The surface this binder covers, on an abasic site processing protein from Gammaproteobacteria, is mostly a patchwork of loops and strands. Exposed aromatic rings, prolines and leucines offer places for nonpolar packing, with charged side chains and backbone hydrogen-bonding groups scattered among them.

The target sequence: MTGRIAQFNAPVAEVPQSWQPNWNLSPGNRVLILRKLDNRLDCADVLWNLTPGWLRDLSRAPFSAQAEFLHDKPMFREPLVQRRCLLPVDGFYIWQQQGQRKQPWYLRQEQGGLALAGLWERYALDDGEYWDSCVLITAPAKGLPARLGERMPVTLNRAEQAIWLAAATAPSALQPLLLNADSQVRLMYPVNPAVSSPATQGPQCCNPTGHAVRLDDPIP

The starting design, a 64-residue minibinder: DFDEFLEELKKLSFERFKKIMKEEFGIDVPETWEELGGDEDSEELMYYFFTNILKQREKLRKRR

Structure prediction before any mutation:
Amino acid sequence: MTGRIAQFNAPVAEVPQSWQPNWNLSPGNRVLILRKLDNRLDCADVLWNLTPGWLRDLSRAPFSAQAEFLHDKPMFREPLVQRRCLLPVDGFYIWQQQGQRKQPWYLRQEQGGLALAGLWERYALDDGEYWDSCVLITAPAKGLPARLGERMPVTLNRAEQAIWLAAATAPSALQPLLLNADSQVRLMYPVNPAVSSPATQGPQCCNPTGHAVRLDDPIP
Amino acid sequence: DFDEFLEELKKLSFERFKKIMKEEFGIDVPETWEELGGDEDSEELMYYFFTNILKQREKLRKRR
């Protein structure tokens, strides 16, 4: 499963003023999400570590949640029903096992970005502001991601995004939506292993170091 | 200062880092990134992630 994304194009016209492009964003940092608040699309800069108000030990704040077990985990039950979001990304990374080493790959759409399924949480602060946070949802890998590893972030197409964000969607439909979603990744390529360091930053993180693999390419 | 302290923590051996995190902050750092759901073998990522947790605790404490 992924713990690394690239979010460098503004996903909507109005993003938080503090937002900065990031080509190598890791958990424990802030990320832009899209969510429905009062039936309106909201773009927020939130912590990529789900932090409910009752959580005493922040080291237990997850950055990913498995779609198969969302109903089974107390931390995810209420967010699944009430606080769904999208993580709009330009792409994400998967580390492929190659013998004794892991090779990072960058995975993306042909044009535009990907919408990753997520859950969010809100904690009200004493100063009248909020401590908002999110978690990324993963599922068994399909398509191009499946050539690299066992799991992937859930990528939603446009119709699925609308269903996922809609308050009226029946709770029983949510897990099947996530598990039945096909991969929206259309191409992937290896990148410099330097991206393994969270300190590596800049557009070069996404530069290919080998041949791109496309969804329609023959399997070698 | 606190940011400088966090930078010094990232220079320690991983075993020493885990010990300080447990003893000074009550944080159990797992042995691997995979235990947190990740897909890479990076001790550096562990340092960054958990020092970010300390940074978040400090910010939240100040705003409560």

Structures and outcomes alike are computed: a model's assessment of the interface, not an experiment, settles each round.

The binder starts out using a long loop and its second helix. The loop meets target Met1, Arg4, Phe63, Trp95 and Lys102, while the helix runs from target Pro198, past Gly28, to Tyr123 and Trp131. Each round mutates the working design, meaning the best one so far, and is compared with it.

In round 1, the predicted outcome of Trp33Met with Phe50Tyr is a loss of binding. In the working design, the binder's loop residue Trp33 rests against target Pro27 and Phe63, and its helix residue Phe50 against target Ser59. Methionine gives up a broad aromatic face, and tyrosine adds a hydroxyl that needs accommodating. Either could be responsible, and the variant cannot be placed reliably on the target. Neither mutation is kept.

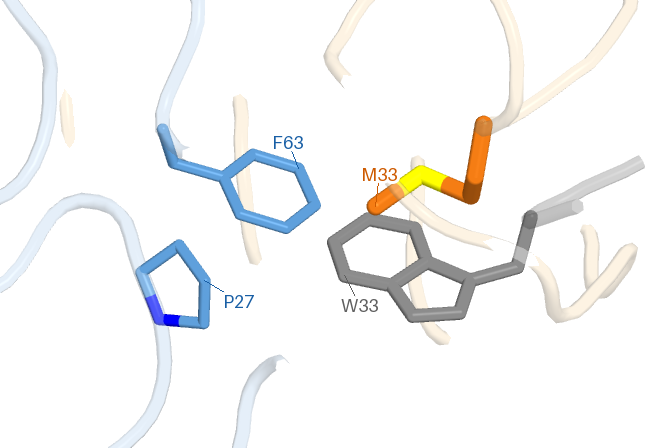
Trp33Met beside target Pro27 and Phe63, with the old side chain in gray, the new one in orange and target residues in blue. Dashes in these pictures mark polar contacts in a single prediction; the description keeps to bonds found in a majority of the models.

Round 2 tries Ser42Glu, and modelled binding is sharply diminished. Ser42, in the binder's loop, only grazes target Ser196, and the mutant has no dependable bound structure. So light a contact does not explain the loss, though a small serine may suit the loop's shape better than another long, acidic side chain.

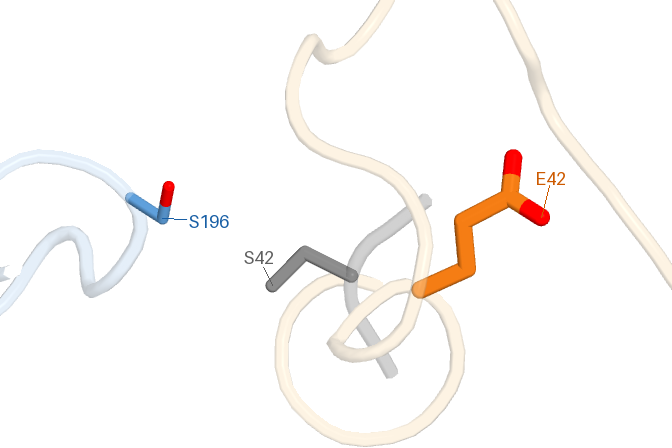
Ser42Glu beside target Ser196.

So here's the deal with round 3's Glu40Trp and Arg63Tyr variant: it is predicted to bind far worse. The binder's Glu40, in the loop, forms a salt bridge with target Arg4 and touches Trp95. Its Arg63, at the end of the second helix, pairs with target Asp127 and lies against Leu125. Neutral aromatics cannot make those salt bridges, which may be why no convincing complex emerges, but the mutations cannot be judged separately.

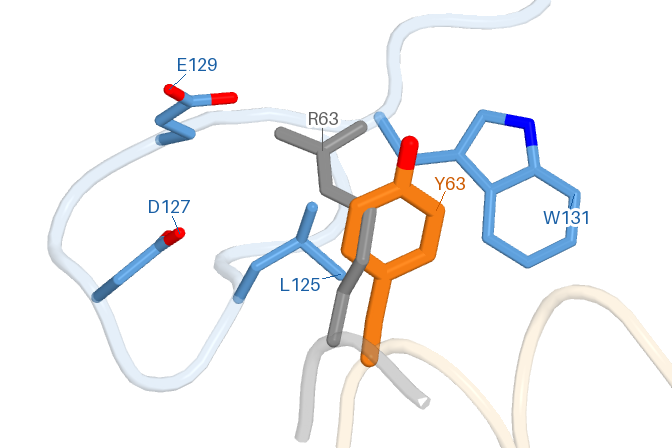
Arg63Tyr among target Leu125, Asp127, Glu129 and Trp131.

If Gly38Arg and Phe49His are made, as in round 4, binding is expected to be much poorer. The binder's Phe49 sits midway along the second helix, nestled against target Pro27, Gly28, Asn49 and Phe63, while its loop residue Gly38 just brushes target Met1 and Phe63. The variant's placement is uncertain. Histidine may be too small and polar for the phenylalanine's site, and arginine may crowd or stiffen the loop.

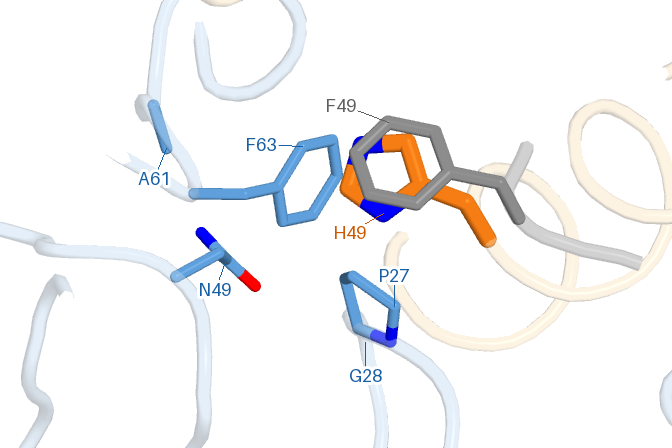
Phe49His among target Pro27, Gly28, Asn49 and Phe63.

Introducing Phe49Lys and Arg57Met in round 5 greatly decreases predicted affinity. Lysine puts a flexible, charged chain where the binder's phenyl ring meets target Pro27 and Phe63, a plausible mismatch. Farther along the helix, Arg57 leans on target Leu58, so methionine could alter packing too. There is no trustworthy model of the new contacts.

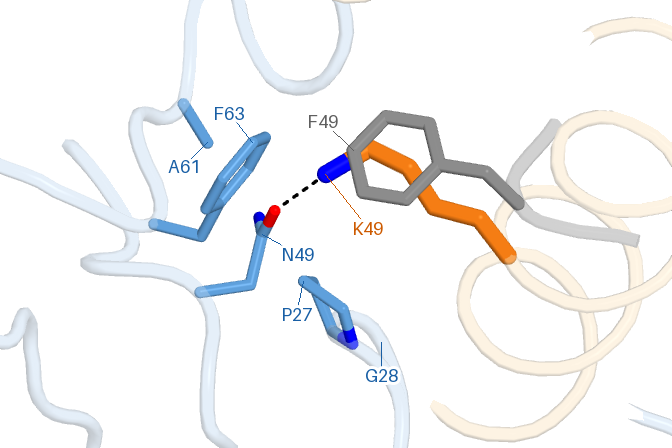
Phe49Lys with target Pro27, Gly28, Asn49 and Phe63.

In round 6's Gly37Leu and Glu40Trp variant, computed recognition of the target is far poorer. The binder's Gly37 skims target Met1 and Phe63, and leucine may restrict the turn the loop can make there. Tryptophan again removes the charge that pairs with target Arg4. No clear binding position results, and since Glu40Trp has come with another mutation both times, its own effect is unknown.

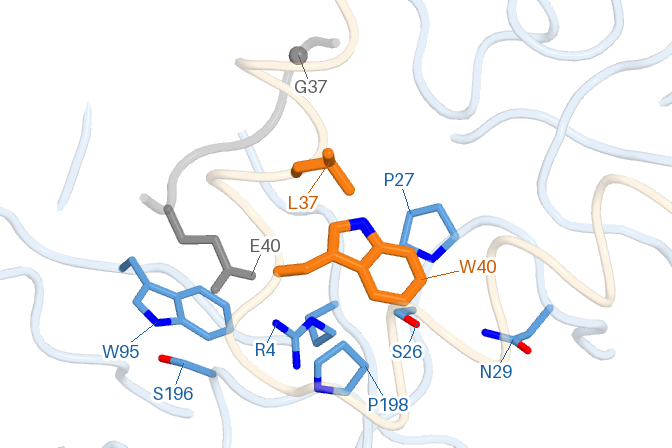
Gly37Leu and Glu40Trp laid onto the earlier design's pose, with target residues including Arg4, Pro27, Trp95 and Pro198.

The predicted outcome of Asp39Glu, in round 7, is a loss of binding. In the binder's loop, Asp39 touches target Met1 and Trp95, hydrogen-bonds to the Trp95 backbone, and bonds through its own backbone to target Lys102. Glutamate keeps the Lys102 bond and the Met1 packing, but leaves Trp95 and bonds to the Met1 backbone instead. Among other shifts, binder Glu34 loses its salt bridge to target Lys102 and binder Phe49 parts from target Phe63, although binder Arg64 gains a salt bridge to target Asp126. With the charge unchanged, one extra methylene appears enough to disturb the fit.

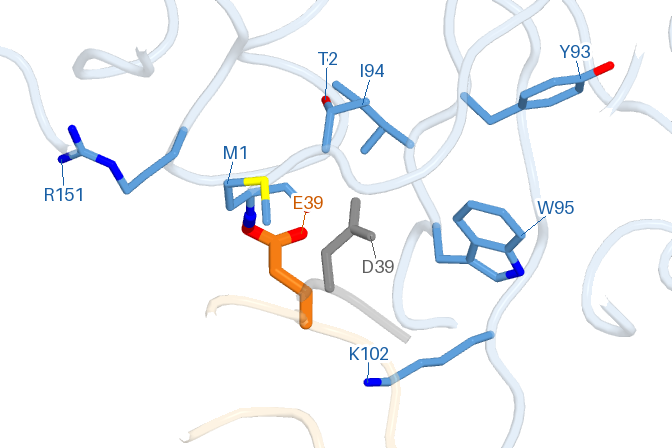
Asp39Glu with target residues including Met1, Trp95 and Lys102.

Round 8 combines Asp39Phe with Arg63Tyr, and modelled binding is greatly diminished. A phenyl ring cannot supply aspartate's hydrogen bond to the backbone of target Trp95, and tyrosine cannot form a salt bridge with target Asp127. Either loss could matter, but the complex is too uncertain to show what the new rings do.

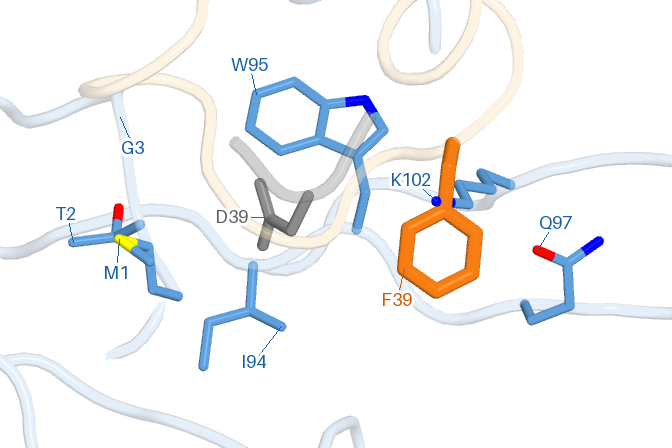
Asp39Phe laid onto the earlier design's pose, near target Met1, Trp95, Gln97 and Lys102.

Here's the deal with Gln56Met in round 9: it binds worse in the prediction. From the binder's second helix, Gln56 fits against target Leu47 and Trp131 while hydrogen-bonding to the backbone of target Gly28. Methionine has a similar length but no hydrogen-bond donor. Its contacts cannot be modelled reliably, yet the result suggests that the amide matters even with hydrophobic neighbors.

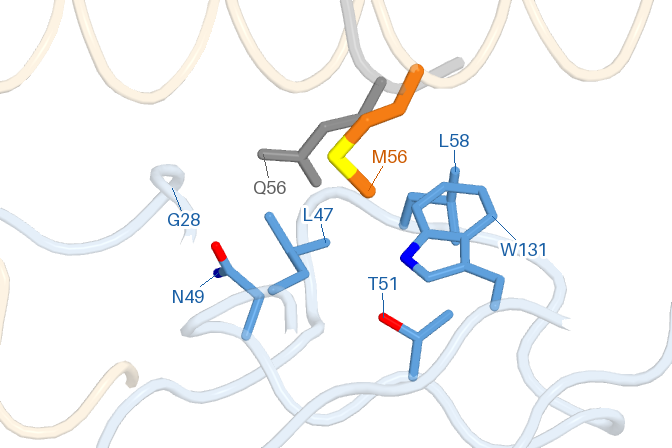
Gln56Met among target Gly28, Leu47, Asn49 and Trp131.

If Phe49Asn and Arg64Ala are made, in round 10, binding is expected to be far poorer. Asparagine offers little of the nonpolar surface that binder Phe49 presents to target Pro27 and Phe63. Alanine trims away the binder's terminal side chain, which lies against target Tyr123 and hydrogen-bonds to it. The variant finds no well-defined seat. Histidine, lysine and asparagine at position 49 have now all accompanied large losses, though always with a second mutation.

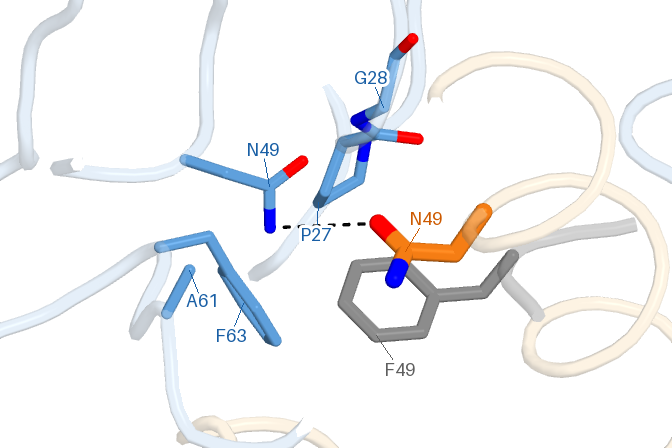
Phe49Asn beside target Pro27, Gly28, Asn49 and Phe63.

Introducing Glu44His in round 11 sharply decreases computed affinity. Near the start of the binder's second helix, Glu44 hydrogen-bonds to target Ser197 and lies along both Ser197 and Pro198. Histidine probably cannot reproduce the carboxylate's reach and geometry, though its own contacts are unresolved. The starting sequence is still the working design.

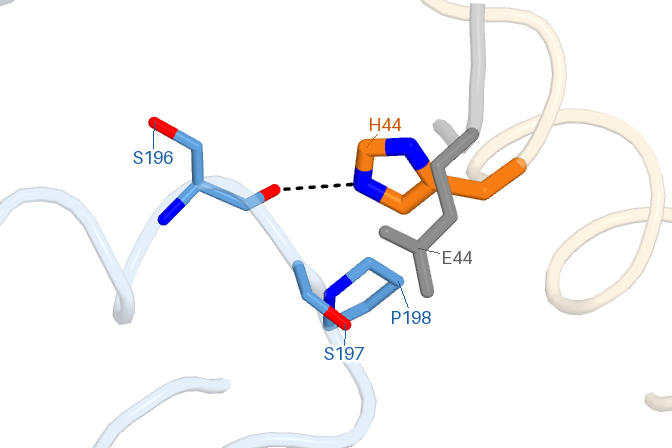
Glu44His next to target Ser196, Ser197 and Pro198.

In round 12's Leu45Asp and Arg63His variant, predicted recognition of the target is far better. The mutations sit at opposite ends of the binder's second helix. Where Leu45 touched target Pro198, Asp45 forms a salt bridge with target Arg4, suggesting that an acid suits this spot beside a positive charge. His63 retains the packing against target Leu125 and swaps the salt bridge with Asp127 for a hydrogen bond.

The binder's loop also resettles. Its Leu36 gains contact with target Arg60 and Pro62, plus a backbone-to-backbone hydrogen bond with Phe63, while its Ile27, Trp33 and Glu34 let go of target Ser59, Pro27 and Lys102, respectively. Neither mutation can take sole credit, and both enter the working design.

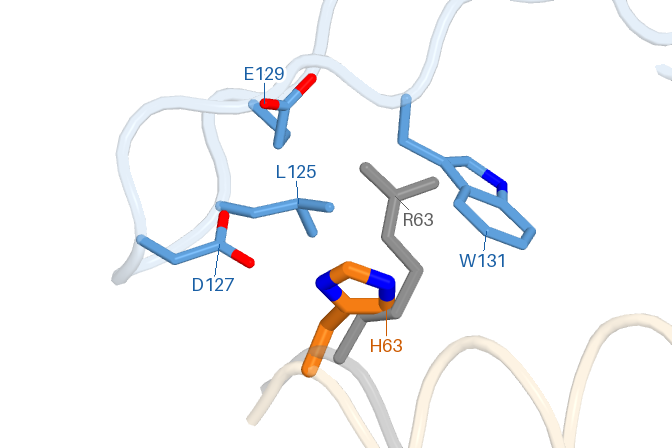
Arg63His among target Leu125, Asp127, Glu129 and Trp131.

The modelled outcome of Tyr48Trp with Ile53Met, in round 13, is a large loss of binding. Both lie on the binder's second helix. Tryptophan covers target Pro198 and Ala199 as tyrosine did, and methionine keeps isoleucine's contact with target Leu58 but not Ser59. Nearby, binder Gln56 loses its hydrogen bonds to target Asn49 and the Gly28 backbone. The larger ring or the longer chain may nudge the helix enough to break those bonds, and the pair is dropped.

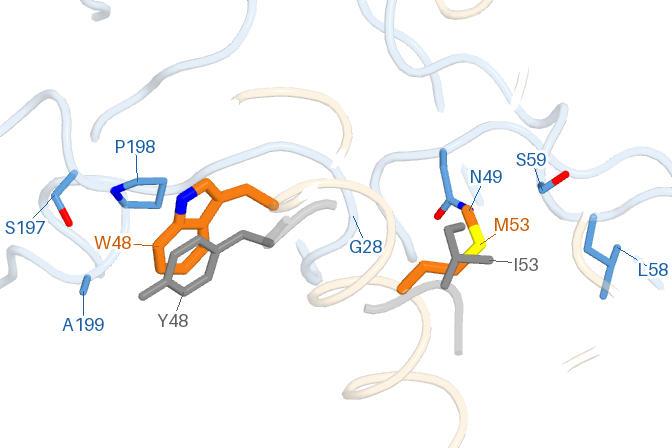
Tyr48Trp and Ile53Met with target residues including Leu58, Ser59, Pro198 and Ala199.

Round 14 tries Leu36Phe, and predicted binding is diminished. The binder's Leu36 tucks against target Arg60, Pro62 and Phe63, with its backbone hydrogen-bonded to that of target Phe63 and Ser64. Phenylalanine preserves most of this but trades Pro62 for Ser59. A branched leucine seems to fit this bend of the target better than a flat ring, and Leu36 stays.

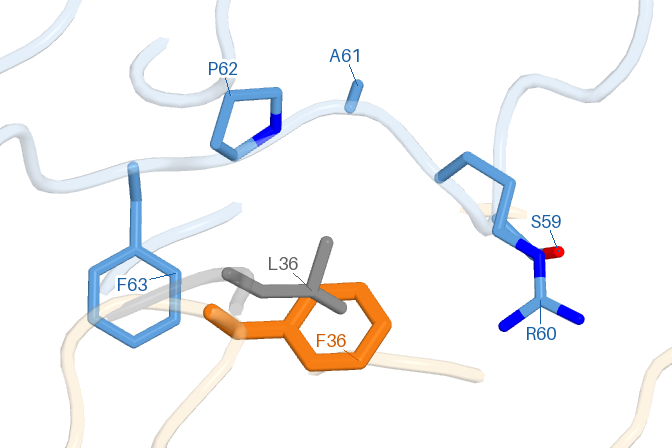
Leu36Phe against target Ser59, Arg60, Pro62 and Phe63.

So here's the deal with Asn52Gln and Arg64Glu in round 15: the variant is predicted to bind about the same. On the binder's helix, glutamine keeps asparagine's contact with target Gly28 and also reaches Asn29. At the terminus, glutamate gives up arginine's contact with target Tyr123, while elsewhere binder Glu35 gains a salt bridge to target Arg60. Both positions may be tolerant, or the effects may cancel. Neither mutation is carried forward.

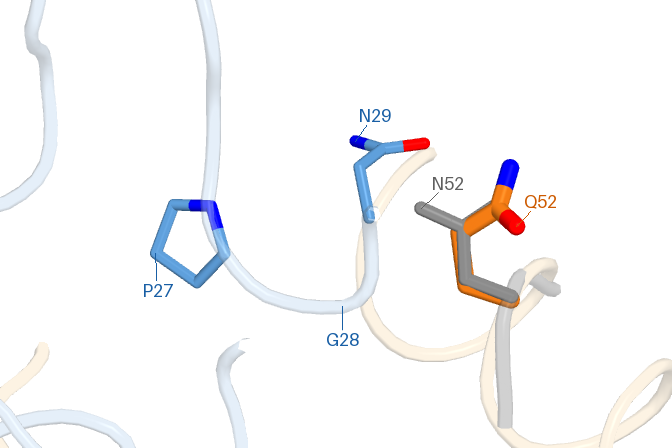
Asn52Gln beside target Pro27, Gly28 and Asn29.

If Gly38Arg and Asp45Thr are made, as in round 16, binding is expected to be much poorer. Threonine lacks the charge that lets binder Asp45 pair with target Arg4, and arginine replaces a loop glycine that hardly reaches target Phe63. No credible bound arrangement appears. The salt bridge is a tempting explanation, but Gly38Arg was also part of the large loss in round 4, so the blame cannot be assigned.

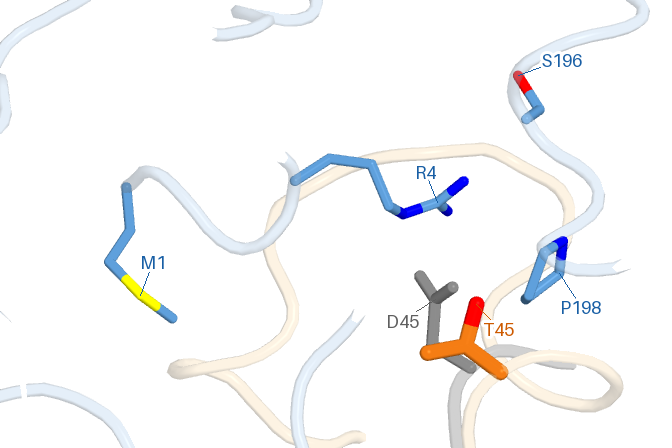
Asp45Thr near target Met1, Arg4, Ser196 and Pro198.

Introducing Phe25His in round 17 increases predicted affinity. Position 25 is on the binder's first helix, and neither side chain makes lasting contact with the target. Elsewhere, binder Asp41 gains a salt bridge with target Lys102, and binder Leu60 comes against target Tyr123. The effect is presumably indirect, and the contacts do not reveal how it travels. His25 joins the working design.

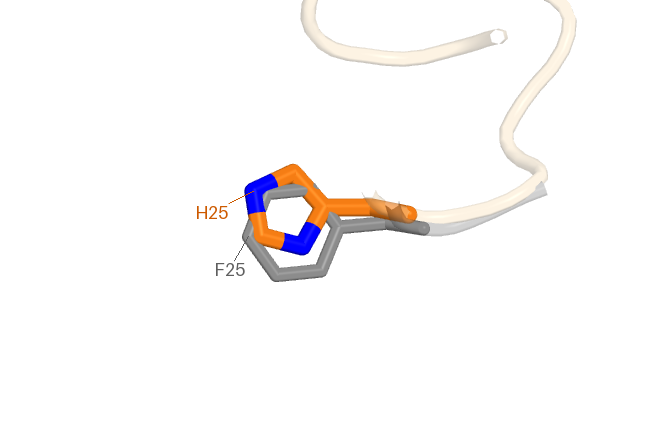
Phe25His, with no target residue close enough to be drawn.

In round 18's Lys55Arg variant, computed recognition of the target is essentially unchanged. Although position 55 lies on the binder's second helix, neither lysine nor arginine consistently engages the target, and the charge stays the same, which may be why the swap matters so little. Lys55 is retained.

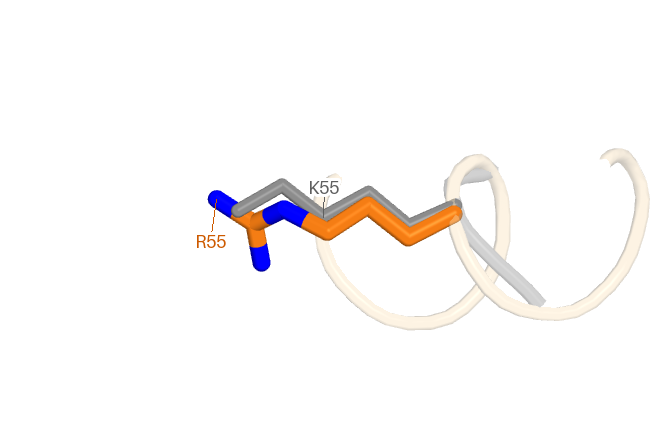
Lys55Arg, with no target residue near enough to show.

The best design overall carries Phe25His, Leu45Asp and Arg63His. It is predicted to bind far better than the start, and its interface is modelled with confidence.

Its sequence: DFDEFLEELKKLSFERFKKIMKEEHGIDVPETWEELGGDEDSEEDMYYFFTNILKQREKLRKHR

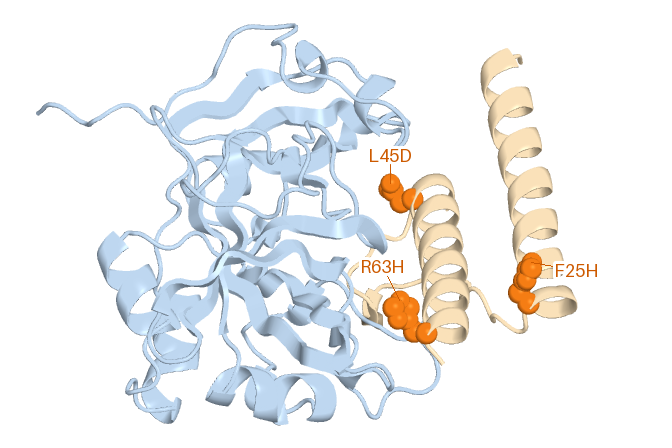
The whole final complex, with the target in pale blue, the binder in pale orange and the side chains that differ from the start as orange spheres.

For this target, the predictions favor a helix with nonpolar packing through its middle and well-placed polar groups along its length. Binder Phe49 supplies an aromatic face for target Pro27, Gly28, Asn49 and Phe63. Binder Tyr48 covers target Pro198 and Ala199, binder Ile53 meets target Leu58 and Ser59, and binder Leu60 reaches target Tyr123 and Trp131. Among them, position 56 appears to need an amide that can bond to target Asn49 and the Gly28 backbone.

At the start of that helix, the favored design has acids: Glu44 for target Ser197 and Asp45 for target Arg4. At the far end, His63 rests on target Leu125 and hydrogen-bonds to Asp127, though its benefit is not separated from that of Asp45. In the binder's loop, Trp33 and Leu36 meet target Phe63, and Asp41 pairs with target Lys102. Away from the interface, histidine is favored over phenylalanine at binder position 25.

The predictions argue against glutamate at binder positions 39 and 42, at least in the starting design, and against phenylalanine at 36, histidine at 44 and methionine at 56. Paired mutations add more tentative warnings against polar residues at 49, bulk in place of the glycines at 37 and 38, tryptophan at 40, tyrosine at 63, and Tyr48Trp together with Ile53Met. In these models, the surface seems to reward side chains of fitting length and polarity more than added hydrophobic bulk.